A largely nonpolar surface built from helices poses a problem of fit: a binder must cover its hydrocarbon side chains without crowding them, while accommodating the polar and charged groups at the rim. The RNase III domain of Ribonuclease 3 from Bifidobacterium longum presented such a surface to a 91-residue helical minibinder.

Target sequence: ANELLEALGTTLSPDLLVQALTHRSFSHEHPGVANYERLEFLGDAVLELVSTETLFTIHPDMTEGQLAKMRAKAVSEDALSAIAKTKLKVGPYILLGHGEAEQGGAEKNSILCDIVESLIGATFLEHG

Starting binder sequence: DSSPSSRTAVKVLVAIILILAAVEGGDDDDDFEFIRRLFEYLRPIARREELKRIVKFFKRAVRDSKNPERGREILEEFEEAVEEEEEEEEQ

Computed backbone of the complex, before any changes:
């Protein structure tokens, strides 16, 4: 877990980190365990806002259309899932139900992308 | 200030994500210029430890990139900047 947080450049309480890594297939098998979906919902908005602010700031001479195209490429499902898989290596940390794990859920792009967004949401809640 | 570091952790995380996206797809001048601008954006707002993590991450990403020679030049600039800040703090 320390390697993952180091790669992300953040700190998270154990409870929030576990929630951010919990897929709904796991919470279905473990009543009372919160999954990452609400954190993902928050993180999607945070990622959009912060990435927009960053791009706006560093490219003052770009048009809205250029900024929108650059943002779309940089935070696409393809980009986020690739980073999650190869650089952040989040797969081994994801809490998956048995069926989802057997189907290779830890390597599914949609889940990997969701996890990145949930970790962003968790970071926002922890640190603002 | 009431919340001087409230968004720093998220900004660092998002900047890391953006840098990694550029390195994964980038082997041209536009991608490396993008990475340079991201680093310069973070320098006044990130702490030295956060900058060190970004440099460490970029170093690994450059090693695996399609054009490591170009990335290495930018990496060298980043490493020198971080080292200079460490020396100032020790004094």
């Amino acid at each position: 877990a320390n390697e993952l947080l180091e790669a992300l450049g953040t700190t998270l309480s154990p409870d929030l980190l576990v929630q951010a890594l919990t897929h709904r297939s796991f919470s279905h098998e473990h009543p009372g365990v919160a999954n990452y979906e609400r954190l993902e919902f928050l993180g999607d908005a945070v990622l959009e806002l912060v990435s927009t602010e960053t791009l706006f700031t560093i490219h003052p001479d770009m048009t809205e259309g250029q900024l929108a195209k650059m943002r779309a490429k940089a935070v696409s499902e393809d980009a986020l899932s690739a980073i999650a898989k190869t650089k952040l290596k989040v797969g081994p940390y994801i809490l998956l139900g048995h069926g989802e794990a057997e189907q290779g859920g830890a390597e599914k792009n949609s889940i990997l992308c969701d996890i990145v967004e949930s970790l962003i949401g968790a970071t926002f809640l922890e640190h603002g | 200030d009431s919340s001087p570091s409230s968004r720093t952790a998220v900004k660092v995380l998002v900047a890391i994500i953006l840098i990694l996206a550029a390195v994964e797809g980038g082997d041209d001048d536009d991608d490396f210029e993008f990475i340079r601008r991201l680093f310069e954006y973070l320098r006044p707002i990130a702490r030295r430890e956060e900058l060190k993590r970004i440099v460490k991450f970029f170093k690994r990403a450059v090693r695996d990139s399609k054009n490591p020679e170009r990335g290495r030049e930018i990496l060298e600039e980043f490493e020198e900047a971080v080292e200079e800040e460490e020396e100032e703090e020790e004094q």

All structures and binding outcomes here were computed, and none was measured.

In the starting model, binder helix 1 lay across target L8, V50, I83 and I120. Helix 2 covered target T54 and I58, and helix 3 reached target E6. Each candidate was made from the best design so far, the baseline, and compared with it. Residues belong to the binder unless labelled as the target's.

The first candidate, R7M with L20I, ranked worse. M7 found target F124, and I20 kept leucine's contacts with target I83 and K87. However, E24 lost its hydrogen bond to target T86 and R53 left target E6, which may have outweighed the new contact.

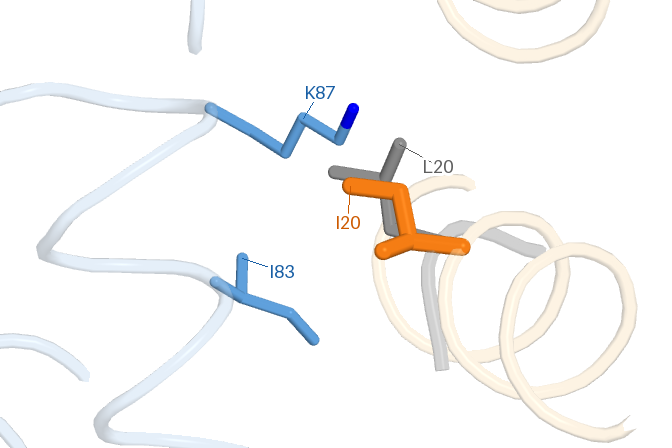
L20I beside target I83 and K87, with the old side chain gray, the new one orange and target residues blue. Here and below, any dashes link polar atoms that lie close in one sampled model; the text goes by what most predictions agree on, which may be fewer bonds.

Predicted binding was essentially unchanged by R7K with F34S. Position 7 remained peripheral. Serine gave up the phenyl ring's contacts with target L55, I58 and M70 but formed a hydrogen bond to target H59, while L18 reached target L55, suggesting a roughly even trade.

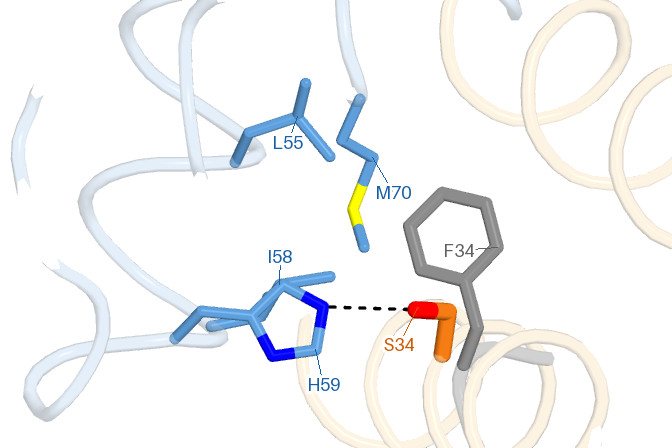
F34S with target L55, I58, H59 and M70.

Combining K11N and I17M was computed to be strongly unfavorable. Asparagine, like lysine, only grazed target V50 and E53, and methionine added target V116 while retaining target I120. These contacts did not explain the loss, though asparagine's poor helix propensity or the cost of ordering a flexible methionine could have contributed.

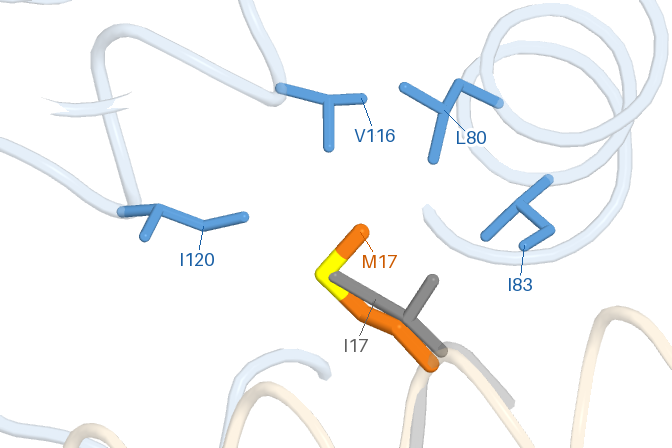
I17M among target L80, I83, V116 and I120.

A21G with F57L ranked about level with the baseline. Removing the methyl group at position 21 cost the contact with target A74. In possible compensation, L57 met target A7, L20 reached target L88, and A61 settled against target K87.

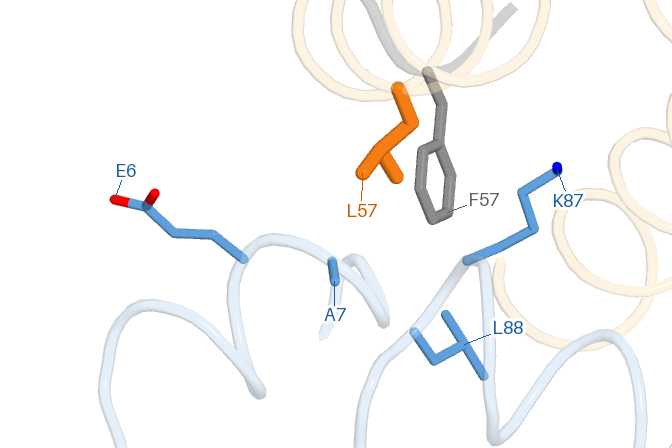
F57L near target E6, A7, K87 and L88.

With L13V and A21V, predicted binding improved, and this candidate became the baseline. The shorter V13 kept target L8 but exchanged target I120 and T123 for target T10. The larger V21 extended beyond target A74 to target A79 and I83, and I17, L20 and E24 also gained contacts. Redistributing nonpolar bulk may have seated helix 1 more snugly, although neither mutation was tested alone.

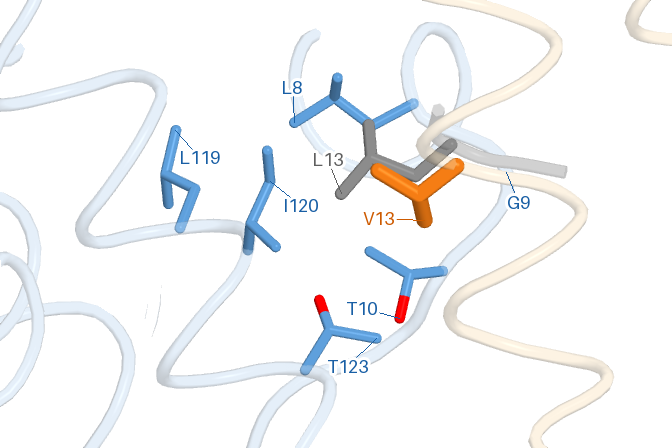
L13V with target L8, T10, I120 and T123.

Pairing L20I with F34L had little predicted effect. I20 lost target L88, the hydrogen bond from E24 to target T86 disappeared, and L34 only skimmed target L55, I58 and M70, where the ring had rested. The contacts did not reveal why these losses cost so little.

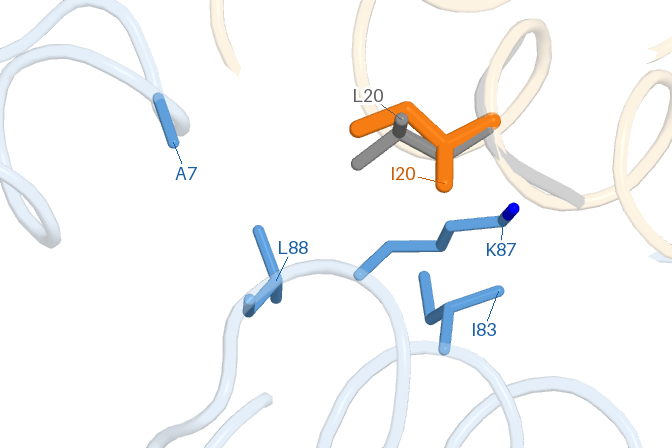
L20I amid target A7, I83, K87 and L88.

I16V and the reversion V21A left the ranking about the same. Alanine withdrew from target A79 and I83, while V16 sat closer to target L8 than isoleucine had and V12 met target G9. Either these gains offset the loss, or valine at position 21 contributed little by itself. The baseline retained V21.

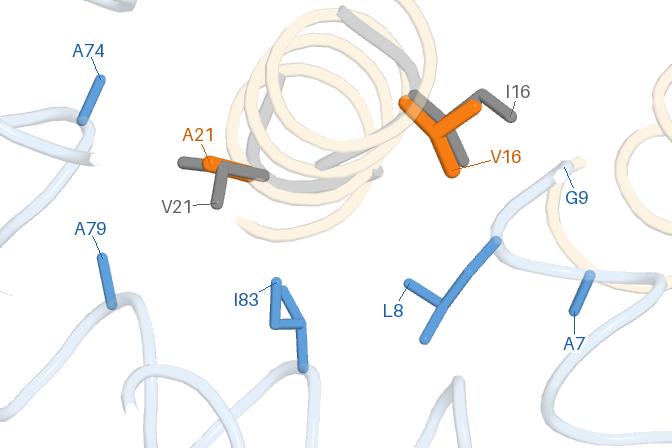
V21A and I16V with target L8, G9, A74, A79 and I83.

The predicted effect of I17L with R53M was positive, and both mutations were carried forward. Leucine preserved isoleucine's contacts with target L8, I83 and I120 and added target V116, so moving the branch outward may have suited this nonpolar recess. M53 lay against target A7, whereas arginine had only brushed target E6. Either change could have supplied the gain.

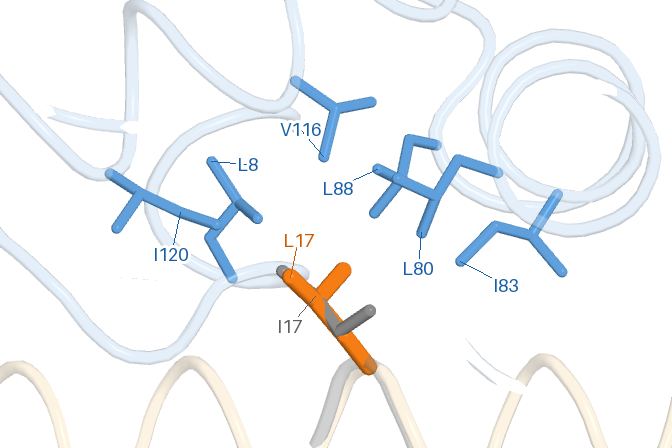
I17L among target L8, I83, V116 and I120.

A9G with K11L sharply reduced predicted binding. Alanine had rested against target H127 and made a backbone hydrogen bond to target G128; glycine kept neither interaction. L11 found little to hold near target V50 and T54, and L17 and L38 also lost contacts. Glycine may have loosened the helix, and removing lysine took a positive charge from the vicinity of target E53.

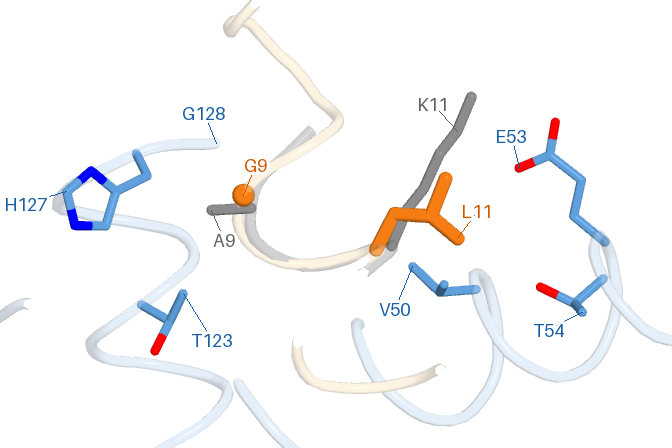
A9G and K11L with target V50, E53, H127 and G128.

The candidate bearing E24A and Y41Q ranked far worse. Alanine could form neither glutamate's salt bridge to target K87 nor its hydrogen bond to target T86. Glutamine still met target T57 and I58 but lacked tyrosine's contact with target T54. Backbone hydrogen bonds from A9 and V10 to target G128 also vanished, so the loss could not be traced to one site.

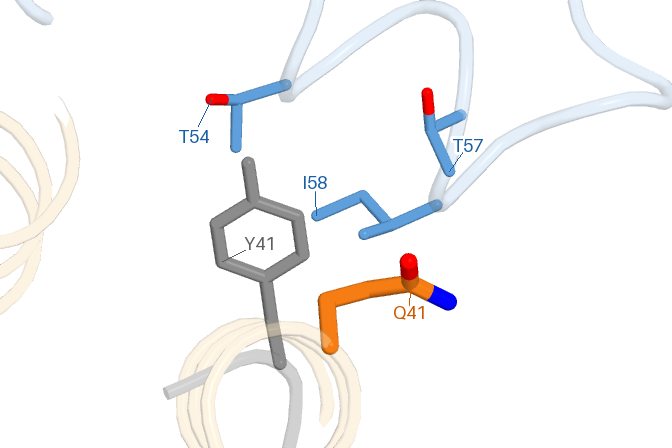
Y41Q beside target T54, T57 and I58.

L38Y together with F57L was expected to hurt binding. Position 38 switched from target I58 to target T54, and position 57 from target K87 to target A7. The backbone bonds to target G128 were again lost. Since F57L had appeared in a neutral pair, the bulky tyrosine was the likelier, though unproven, cause.

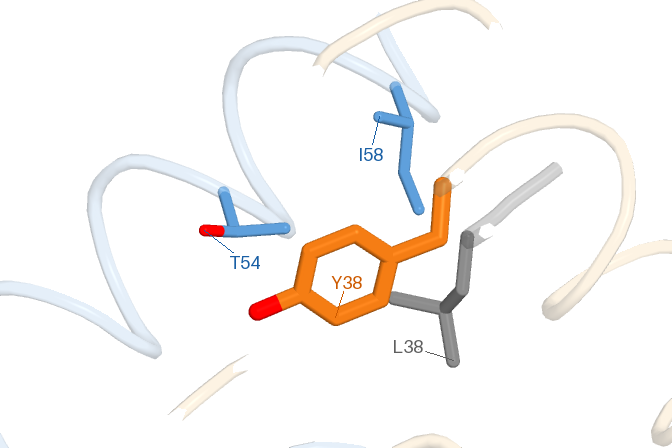
L38Y with target T54 and I58.

For A9M with Y41W, the predicted effect was strongly negative. Tryptophan kept tyrosine's partners, target T54, T57 and I58, and methionine added target T10 and T123. Yet positions 9 and 10 both lost their backbone bonds to target G128, suggesting that added bulk had displaced the start of helix 1.

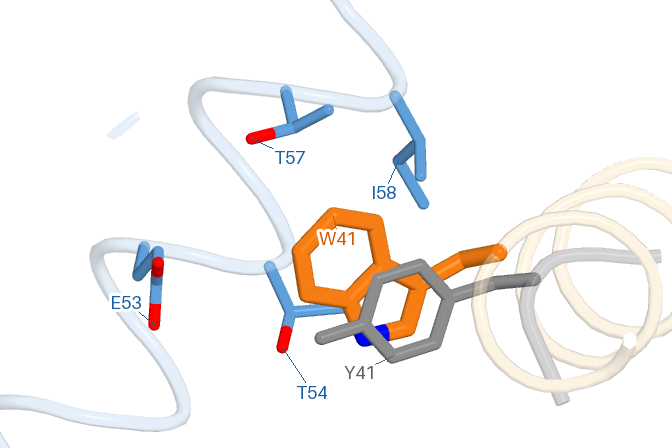
Y41W near target E53, T54, T57 and I58.

V10W with M53W ranked far below the baseline. V10 had nestled among target V46, T123, F124 and G128, and M53 had touched target A7. The mutant could not be placed reliably on the target, so its contacts were unknown. An indole ring overfilling the valine site was one plausible cause.

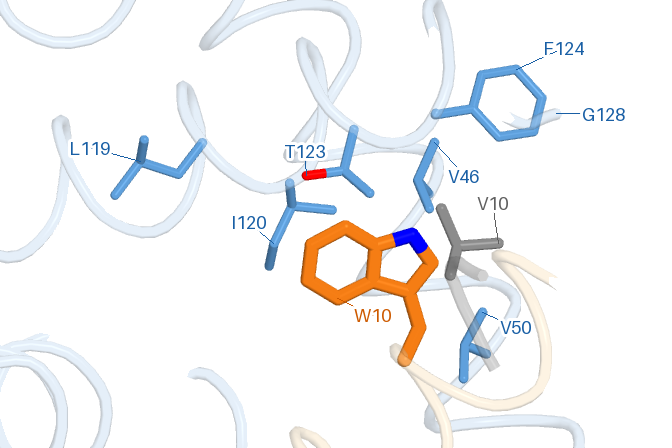
V10W with target V46, T123, F124 and G128.

F34H with F57T was computed to be favorable and became the new baseline. Histidine relinquished target L55 and I58, kept target M70 and hydrogen-bonded to target H59; a polar ring may suit this mixed edge. Threonine met target A7 in place of phenylalanine's partner, target K87, and K56 gained a salt bridge to target E3. The pair advanced even though E24 lost its hydrogen bond to target T86 and R60 approached the like charge of target K89.

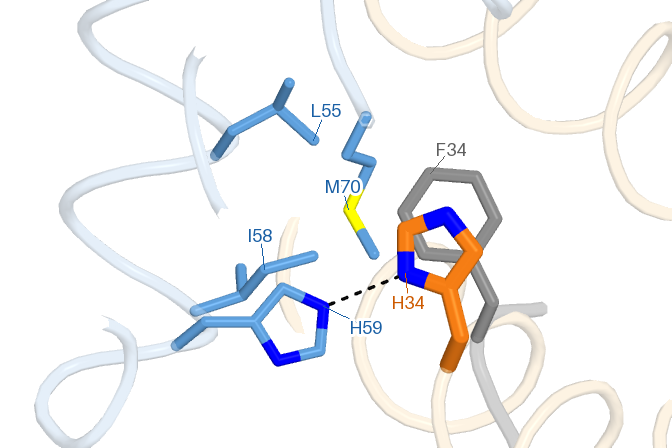
F34H beside target L55, I58, H59 and M70.

Predicted binding held about steady with Y41W and R60H. Tryptophan added contact with target E53 and a hydrogen bond to target T54. Histidine removed the close approach to target K89 but lost arginine's hydrogen bond to the backbone of target K87, and the K56 salt bridge disappeared. Gains and losses apparently cancelled.

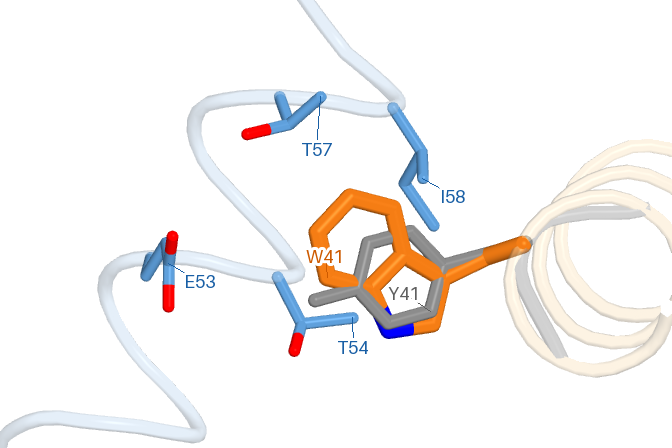
Y41W with target E53, T54, T57 and I58.

A9M with D64E reduced predicted binding. M9 added target T10 to its contact with target H127, while E64 stayed at the fringe near target K87. E24 regained its salt bridge to that lysine, but K56 lost its own to target E3. The contacts gave no clear explanation, although two unfavorable pairings cast suspicion on methionine at position 9.

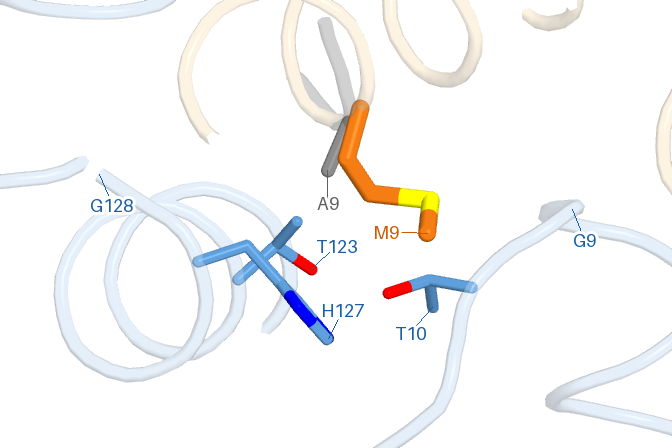
A9M near target T10, T123, H127 and G128.

The best design overall was the baseline established by F34H and F57T, which also carried L13V, I17L, A21V and R53M. It ranked far better than the start, and its interface was predicted with confidence.

Final binder sequence: DSSPSSRTAVKVVVAILLILVAVEGGDDDDDFEHIRRLFEYLRPIARREELKMIVKTFKRAVRDSKNPERGREILEEFEEAVEEEEEEEEQ

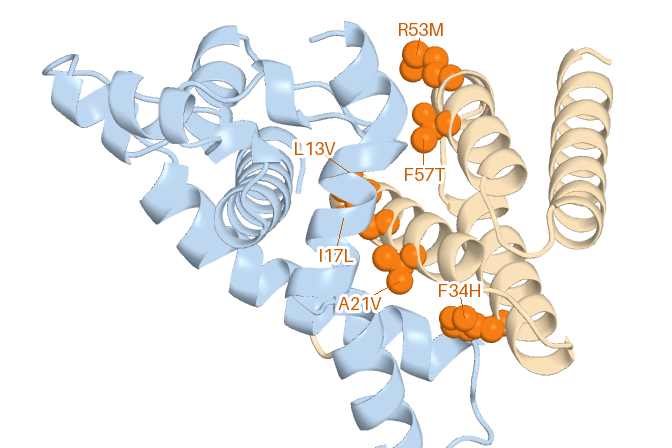
The final complex, with the target pale blue, the binder pale orange and side chains that differ from the start as orange spheres.

Against this target, the predictions favored an aliphatic face of moderate bulk on helix 1: A9 and V10 near target H127 and G128, V13 by target L8, V14 and L18 along target V50 to T54, and L17, L20 and V21 around target I83. On helix 2, they favored L38 and an aromatic residue at position 41 over target I58. Position 34 was permissive, with a histidine bonded to target H59 in the best design. On helix 3, uncharged M53 and T57 met target E6 and A7, each having arrived in a favorable pair.

The predictions also supported keeping the charges of E24 and K11, the latter ending in a salt bridge to target E53. They argued against glycine or methionine at position 9, large aromatic rings at positions 10, 38 and 53, methionine at 17 and glutamine at 41, although every such warning came from paired mutations.